# Designing a nanobody against a nucleotidyltransferase domain-containing protein

The target is a nucleotidyltransferase domain-containing protein from Bacteroidota.

Target sequence: MENTLNSLISSLKLLSNNKCYLFGSIIDENRNLKNDIDILILYKNENEPKIIREKLDQILILFPIHIIFLTYEEEDELNFIQRVNAVLI

Starting nanobody (both chains numbered sequentially): QVQLVESGGGLVQPGGRLRLSCAASGFWDDIDMVQWYRQSPGTERELVAAILLNYDIIDYGDSVKGRFTISRDNAKTTVYLEMNSLKPEDTATYYCSARYGADKYWGRGTQVTVSS

Structure prediction before any mutation:
Amino acid sequence: MENTLNSLISSLKLLSNNKCYLFGSIIDENRNLKNDIDILILYKNENEPKIIREKLDQILILFPIHIIFLTYEEEDELNFIQRVNAVLI
Amino acid sequence: QVQLVESGGGLVQPGGRLRLSCAASGFWDDIDMVQWYRQSPGTERELVAAILLNYDIIDYGDSVKGRFTISRDNAKTTVYLEMNSLKPEDTATYYCSARYGADKYWGRGTQVTVSS
Repeated sequence: MENTLNSLISSLKLLSNNKCYLFGSIIDENRNLKNDIDILILYKNENEPKIIREKLDQILILFPIHIIFLTYEEEDELNFIQRVNAVLI
Repeated sequence: QVQLVESGGGLVQPGGRLRLSCAASGFWDDIDMVQWYRQSPGTERELVAAILLNYDIIDYGDSVKGRFTISRDNAKTTVYLEMNSLKPEDTATYYCSARYGADKYWGRGTQVTVSS
């Protein structure tokens, strides 16, 4: 898990046009190595989610990673980051 | 693959009510979000309501707040839009959409007409 998490974070930081957040059990008081890694990725263009997922494919097959994609406009309406206490990467 | 089928549209008088259904076939447990949109000819598509299924986070467009309610029934793999106090300005084709991972799916829409 820790090596996979570090690789994921490094890859996500390379996405210069997208804000990425961790949420769920990985950011709670106890990290559980058997739980999914939950990621929120904000985007603008509808072609981005498939491109981003393709860039992450090799990491995604190594561990259960759940990615929620929201546009910036959708996040402004839903306020998901605040509601789940998501942490900026 | 996810398929979405809307139903429940129709003609109703002002002040009336309708319930729209968005039935999903496919991988219900992996759907992240379902949204209702509406569009009248010559206008841009407008977000009406959204639900993030695993978190029960719900939002509404300002023009429908207090009149419309989004809900879901997991056993029927269906999301509902309960529309009350309907106004002529609610006349539109209503579409549901579902976010399934990196993919977004759309139904074909159902017509709602509010007219005396």

Every structure and outcome here reflects a computed view of the interface, not a laboratory measurement.

Step 1. The nanobody receives p.Arg99Lys and p.Gly101Asp in CDR3. Arg99 hydrogen-bonds to target Tyr43 and pairs with Glu46, while Gly101 grazes Phe69. Predicted affinity improves, and this variant becomes the reference. Lys99 reaches the target's Glu74 and Phe69 backbone; Asp101 rests on Pro49 and Phe69 and forms a salt bridge with Arg53. These charge pairs probably outweigh the contacts lost in CDR1, though neither mutation can be credited alone.

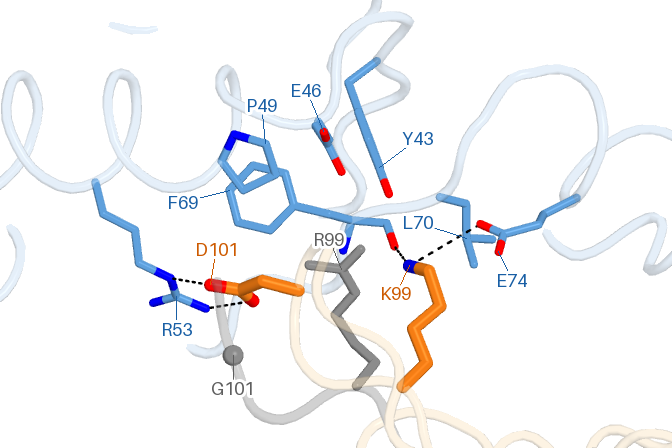
p.Arg99Lys and p.Gly101Asp near target Glu46, Arg53, Phe69 and Glu74, with old side chains gray, new ones orange and target residues blue. These views use one predicted model apiece and draw its polar contacts as dashes; the discussion ignores those that don't recur across predictions.

Step 2. The mutations are p.Tyr55Phe in CDR2 and p.Asp101Asn. Tyr55 lies against target Phe23 and Phe80 and hydrogen-bonds to Asp38 and His66; Asp101 pairs with Arg53. Relative to the reference, modelled affinity falls steeply. Phe55 keeps the aromatic packing without the hydrogen bonds, and neutral Asn101 only brushes Arg53. Either loss could be responsible.

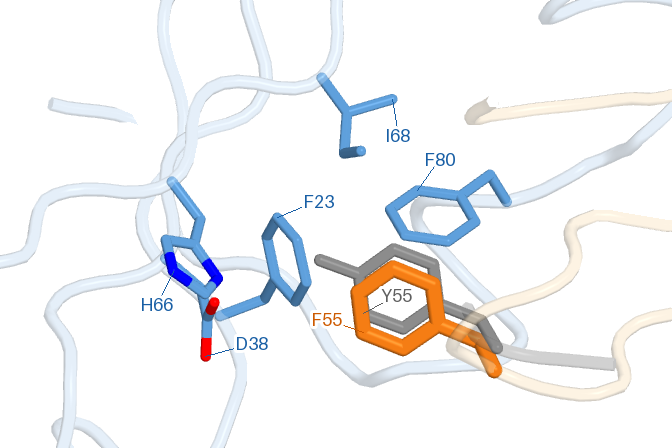
p.Tyr55Phe beside target Phe23, Asp38, His66 and Phe80.

Step 3. This step combines p.Asp32Glu in CDR1 with p.Ala102Phe and p.Lys104Gly in CDR3. Asp32 touches target Ile68, Ala102 sits against Tyr43, Glu46 and Pro49, and Lys104 grazes Glu74. Here the mutations sharply lower predicted binding. No reliable pose emerges, so crowding by Phe102 is only one possible cause.

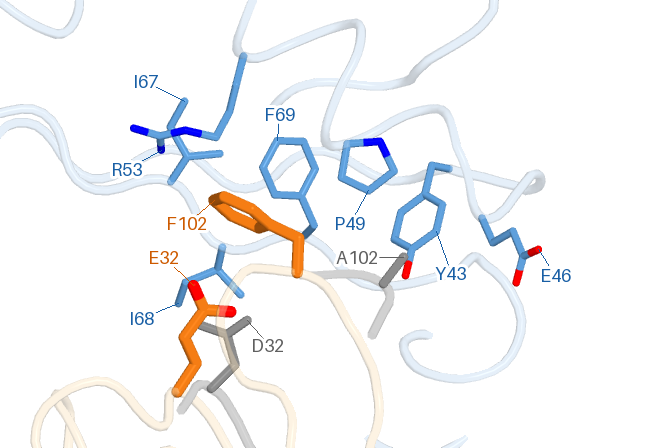
p.Ala102Phe and p.Asp32Glu with target Tyr43, Glu46, Pro49 and Ile68.

Step 4. The single mutation p.Lys104Tyr replaces a lysine that scarcely reaches target Glu74. If it were made, binding would probably improve, so the variant becomes the reference. Tyr104 hydrogen-bonds to Glu74, while the nanobody's Lys99 loses its bond to the target backbone. A rigid ring may present a donor more reliably than a flexible lysine.

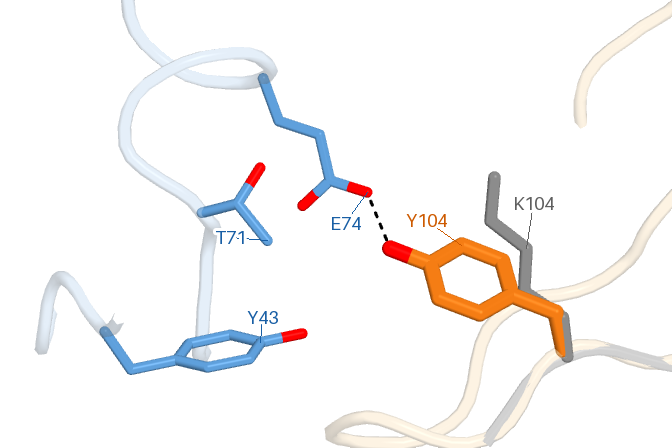
p.Lys104Tyr near target Tyr43, Thr71 and Glu74.

Step 5. Next come p.Asp32Gly, p.Tyr55Trp and, also in CDR2, p.Ile58Leu. In this reference Asp32 has no stable partner, Tyr55 contacts target Phe23, Ile68 and Phe80, and the backbone of Ile58 bonds to Arg83. Predicted affinity is roughly maintained, and the reference stands. Gly32 skims Ile68, Trp55 retains Phe23 and Ile68 but not Phe80, and Leu58 keeps the backbone bond, which needs no particular side chain.

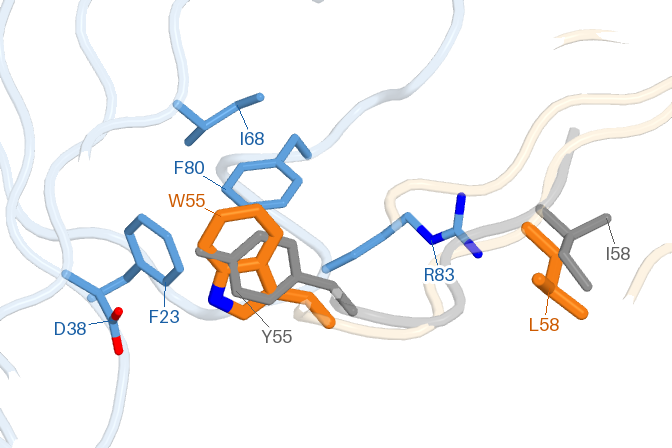
p.Tyr55Trp and p.Ile58Leu with target Phe23, Ile68, Phe80 and Arg83.

Step 6. The mutation p.Ala102Lys lengthens the side chain nestled against target Tyr43, Glu46 and Pro49. For this variant, computed affinity drops far below the reference. The complex has no dependable pose. Although Glu46 offers an opposite charge, the site probably lacks room for lysine.

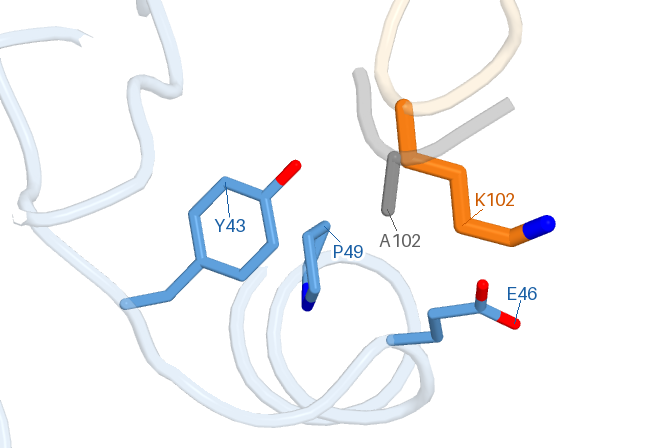
p.Ala102Lys beside target Tyr43, Glu46 and Pro49.

Step 7. Two aspartates without lasting target contacts are replaced, by p.Asp29Leu in CDR1 and p.Asp56Gly in CDR2. Here predicted binding holds about steady, and the reference is kept. Neither new residue engages the target, which likely explains the indifference.

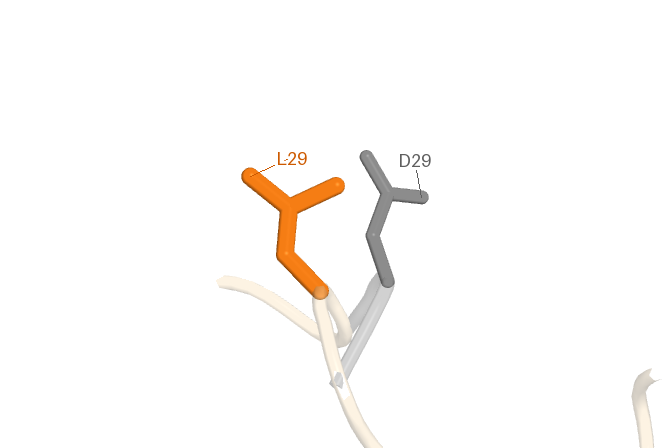
p.Asp29Leu, with no target residue close enough to draw.

Step 8. The mutations are p.Asp59His in CDR2, p.Asp101Gln and p.Ala102Leu. Asp59 lies against the like-charged target Glu77, Asp101 pairs with Arg53, and Ala102 occupies its site by Tyr43. With these changes, binding would probably be severely compromised. His59 bonds to the Glu77 backbone, but Gln101 loses its hold on the target, and Leu102 trades Tyr43 and Glu46 for Phe69. The CDR3 losses plausibly outweigh any relief of repulsion.

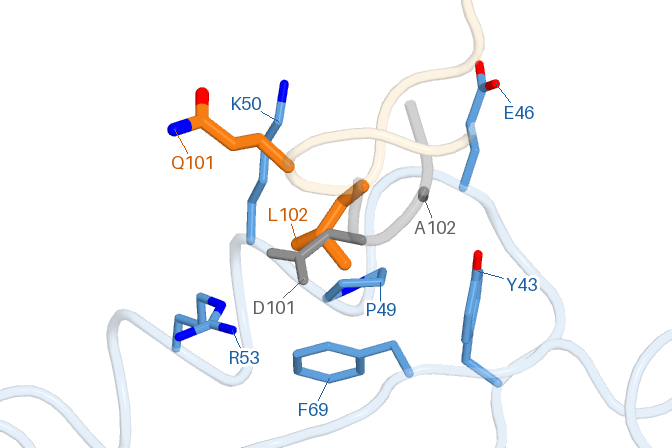
p.Ala102Leu and p.Asp101Gln near target Tyr43, Pro49, Arg53 and Phe69.

Step 9. CDR2 receives p.Leu52Val, p.Asp56Gly and p.Ile58Thr. Leu52 contacts target Ile68, Leu78 and Phe80, Asp56 has no steady partner, and Ile58 bonds to Arg83 through its backbone. Predicted affinity improves, and all three mutations enter the reference. Val52 gives up Ile68, Gly56 stays free and Thr58 keeps the bond. Meanwhile the nanobody's Met33, Tyr55 and Ile57 gain contact with target Leu78, Asp38 and Val84, respectively. The smaller residues may together let the loops settle closer.

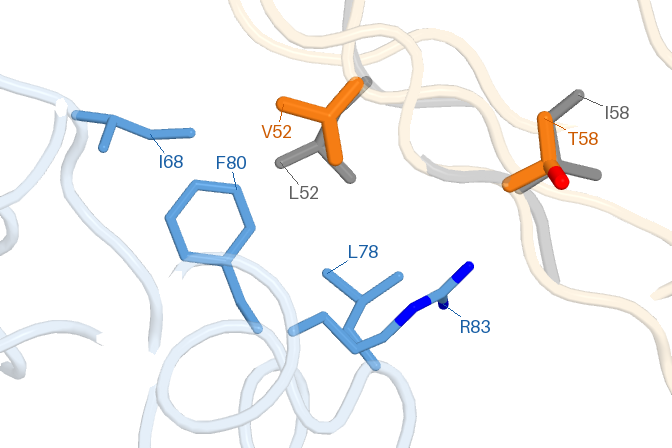
p.Leu52Val and p.Ile58Thr with target Ile68, Leu78, Phe80 and Arg83.

Step 10. This variant carries p.Asp59Ser, p.Ala102Lys and p.Tyr104Trp. Asp59 touches target Glu77 and Leu78, Ala102 sits by Tyr43, Glu46 and Pro49, and Tyr104 bonds to Glu74. Its modelled affinity falls far below the reference. No trustworthy pose is found. Lys102 alone had that effect in step 6, so we learn little about the other two mutations.

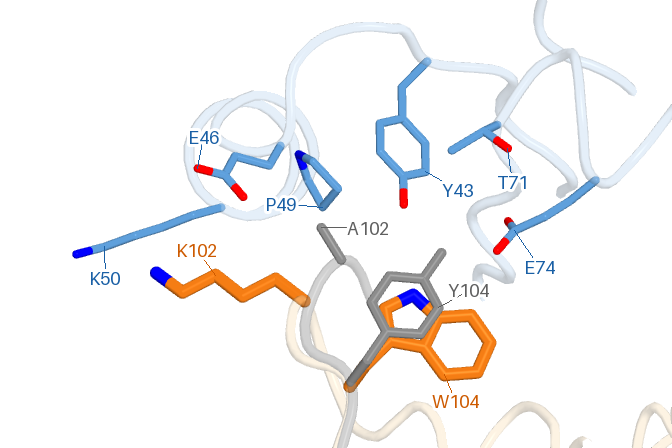
p.Ala102Lys and p.Tyr104Trp laid onto the earlier design's pose, near target Tyr43, Glu46, Pro49 and Glu74.

Step 11. In CDR1, p.Trp28Thr and p.Asp30Glu alter residues with no stable target contact, while p.Ile57Val shortens a CDR2 side chain lying on target Phe80, Arg83 and Val84. Here computed binding stays about the same, and the reference remains. The CDR1 pair still makes no firm contact, and Val57 loses only Val84, apparently a tolerable loss.

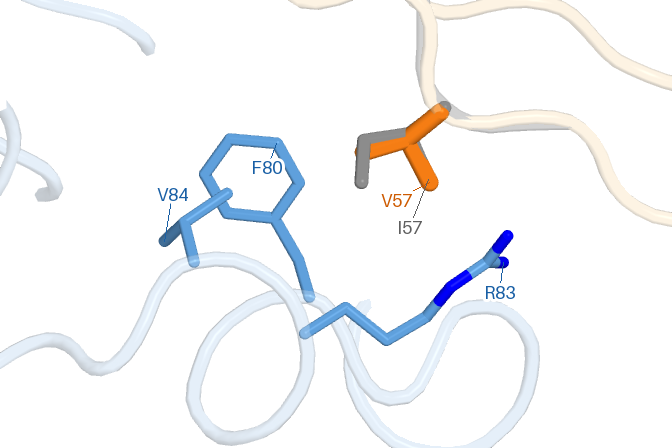
p.Ile57Val against target Phe80, Arg83 and Val84.

Step 12. Now p.Asp30Glu is tested alone, at a position with no regular target partner. Binding would probably be almost untouched, so the reference is retained. Glu30 preserves the charge and likewise stays clear of the target.

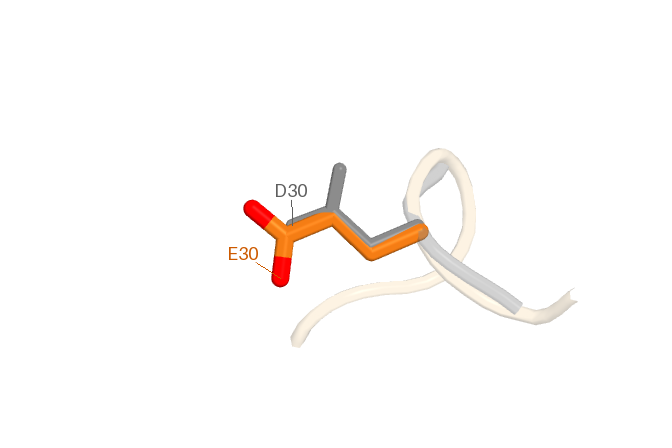
p.Asp30Glu, with no target residue within drawing range.

Step 13. The pair is p.Thr58Glu and p.Asp101Trp. Thr58 makes the backbone bond to target Arg83; Asp101 contacts Pro49 and Phe69 and pairs with Arg53. Predicted affinity worsens. Glu58 keeps its bond, whereas Trp101 merely leans on Arg53, and the nanobody's Lys99 lets go of the target backbone. The missing salt bridge is the likeliest cause.

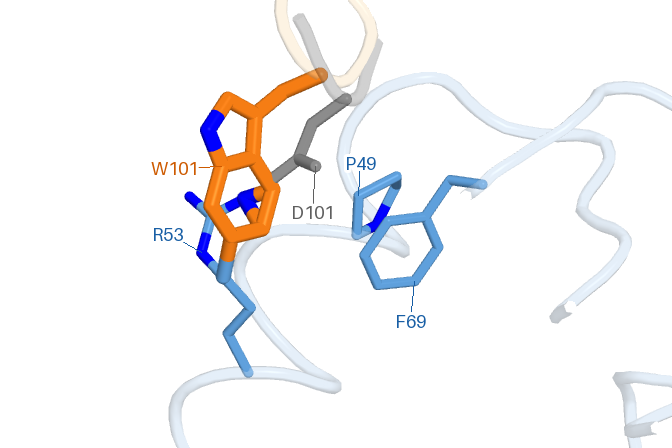
p.Asp101Trp near target Pro49, Arg53 and Phe69.

Step 14. Side chains grow with p.Ala50Arg and p.Val52Phe in CDR2, plus p.Ala102Trp. Ala50 grazes target Leu78, Val52 lies on Leu78 and Phe80, and Ala102 adjoins Tyr43, Glu46 and Pro49. For this variant, expected affinity falls sharply. Arg50 gains a salt bridge to Glu77 and Phe52 keeps the same partners, but Trp102 leaves Tyr43 and Glu46 for Lys50, Arg53 and Phe69. The nanobody's Met33 also loses target Glu74 and Leu78, suggesting that the added bulk shifts the whole fit.

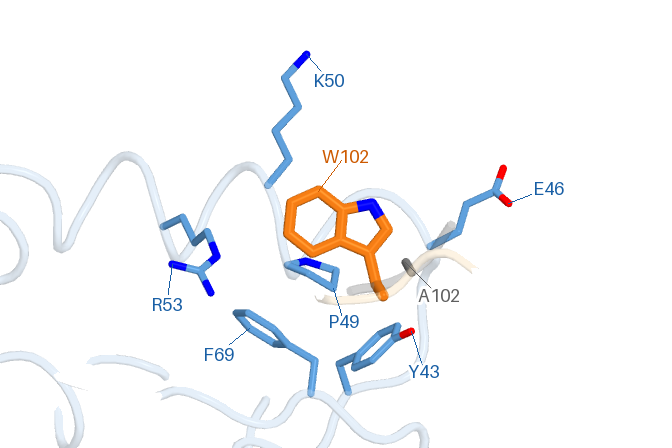
p.Ala102Trp among target Tyr43, Glu46, Pro49, Lys50, Arg53 and Phe69.

Step 15. On its own, p.Trp28Thr replaces a ring that has no sustained contact with the target. Here the mutation lowers predicted binding. Thr28 makes no stable contact either, and the nanobody's Asp59 slips off target Leu78. The contacts do not explain this well, especially as the same mutation was tolerated in step 11.

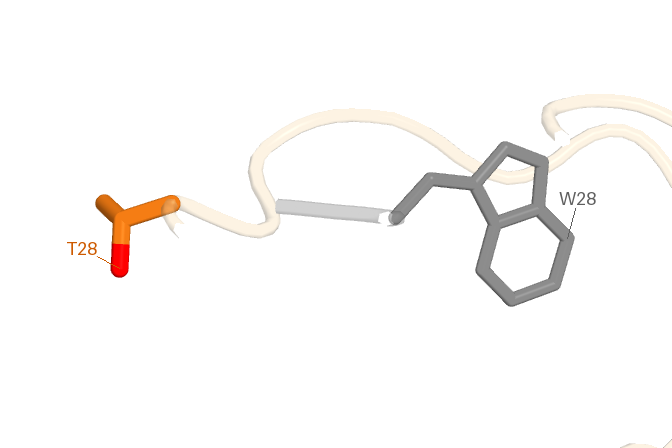
p.Trp28Thr, with the old binder laid onto the new pose and no target residue near enough to draw.

Step 16. This step joins p.Met33His in CDR1 with p.Asp101Tyr. Met33 rests on target Glu74 and Leu78, and Asp101 pairs with Arg53. If both were made, binding would probably be badly compromised. The pose becomes uncertain; losing either methionine's flexible packing or aspartate's charge could account for that.

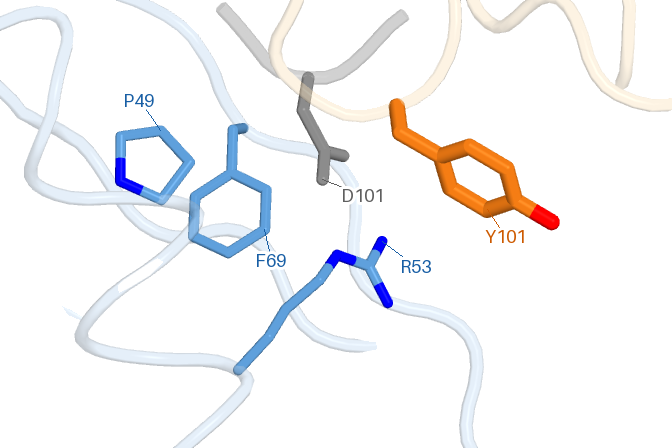
p.Asp101Tyr with target Pro49, Arg53 and Phe69.

Step 17. The mutations are p.Ala50Leu, p.Asp59His and p.Asp101Val. Ala50 brushes target Leu78, Asp59 touches Glu77 and Leu78, and Asp101 pairs with Arg53. Computed affinity worsens. Leu50 reaches Leu78 and His59 hydrogen-bonds to Glu77, while Val101 contacts Pro49, Arg53 and Phe69 without a salt bridge. Nonpolar packing seems a poor substitute for that charge, although the nanobody's Met33 and Ile57 also lose contacts.

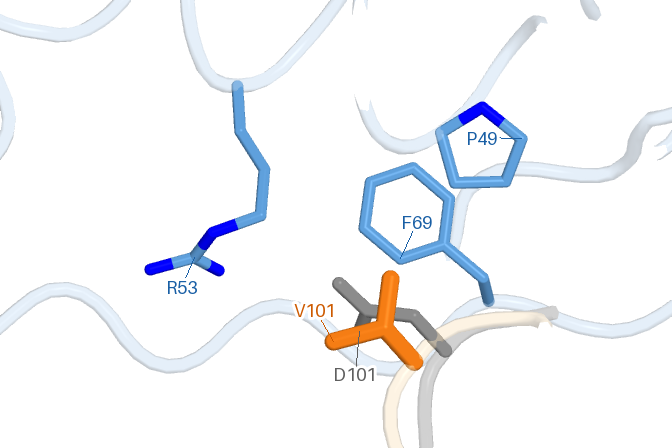
p.Asp101Val against target Pro49, Arg53 and Phe69.

Step 18. The mutation p.Thr58Met changes the residue whose backbone bonds to target Arg83. Predicted affinity stays about level with the reference, which is kept. Met58 makes the same bond, so the side chain appears to matter little.

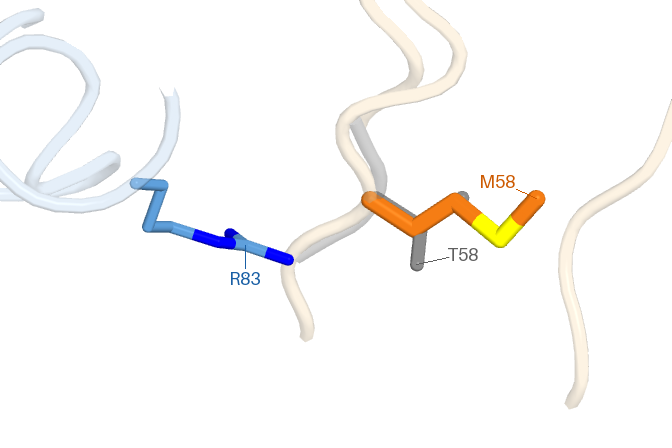
p.Thr58Met beside target Arg83.

The best design is the reference from step 9, carrying p.Leu52Val, p.Asp56Gly, p.Ile58Thr, p.Arg99Lys, p.Gly101Asp and p.Lys104Tyr. It is predicted to bind far better than the start, with a confidently modelled interface.

Final nanobody: QVQLVESGGGLVQPGGRLRLSCAASGFWDDIDMVQWYRQSPGTERELVAAIVLNYGITDYGDSVKGRFTISRDNAKTTVYLEMNSLKPEDTATYYCSAKYDADYYWGRGTQVTVSS

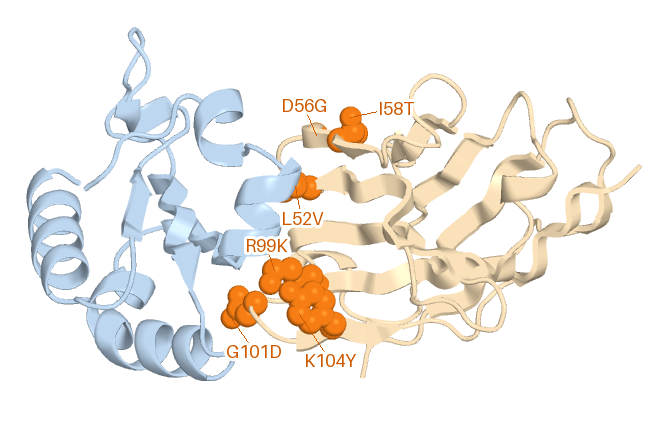
The whole final complex, with the target pale blue, the nanobody pale orange and side chains that differ from the start as orange spheres.

For this target, the predictions favor a polar CDR3 beside a compact hydrophobic patch. CDR3 does best with lysine at 99 and tyrosine at 104 engaging target Glu74, aspartate at 101 facing Arg53, and a small alanine at 102 against Tyr43, Glu46 and Pro49. The nanobody's Met33, Val52 and Ile57 cover the target's Leu78, Phe80 and Val84, while its Tyr55 offers a ring to Phe23 and Phe80 and a hydrogen bond to Asp38. Nanobody position 58 holds target Arg83 through its backbone and accepts varied side chains.

The predictions argue against enlarging position 102 or removing the charge at 101: every such variant fares worse, though only p.Ala102Lys is tested alone. They also suggest caution in replacing the nanobody's Trp28, despite its lack of steady target contact.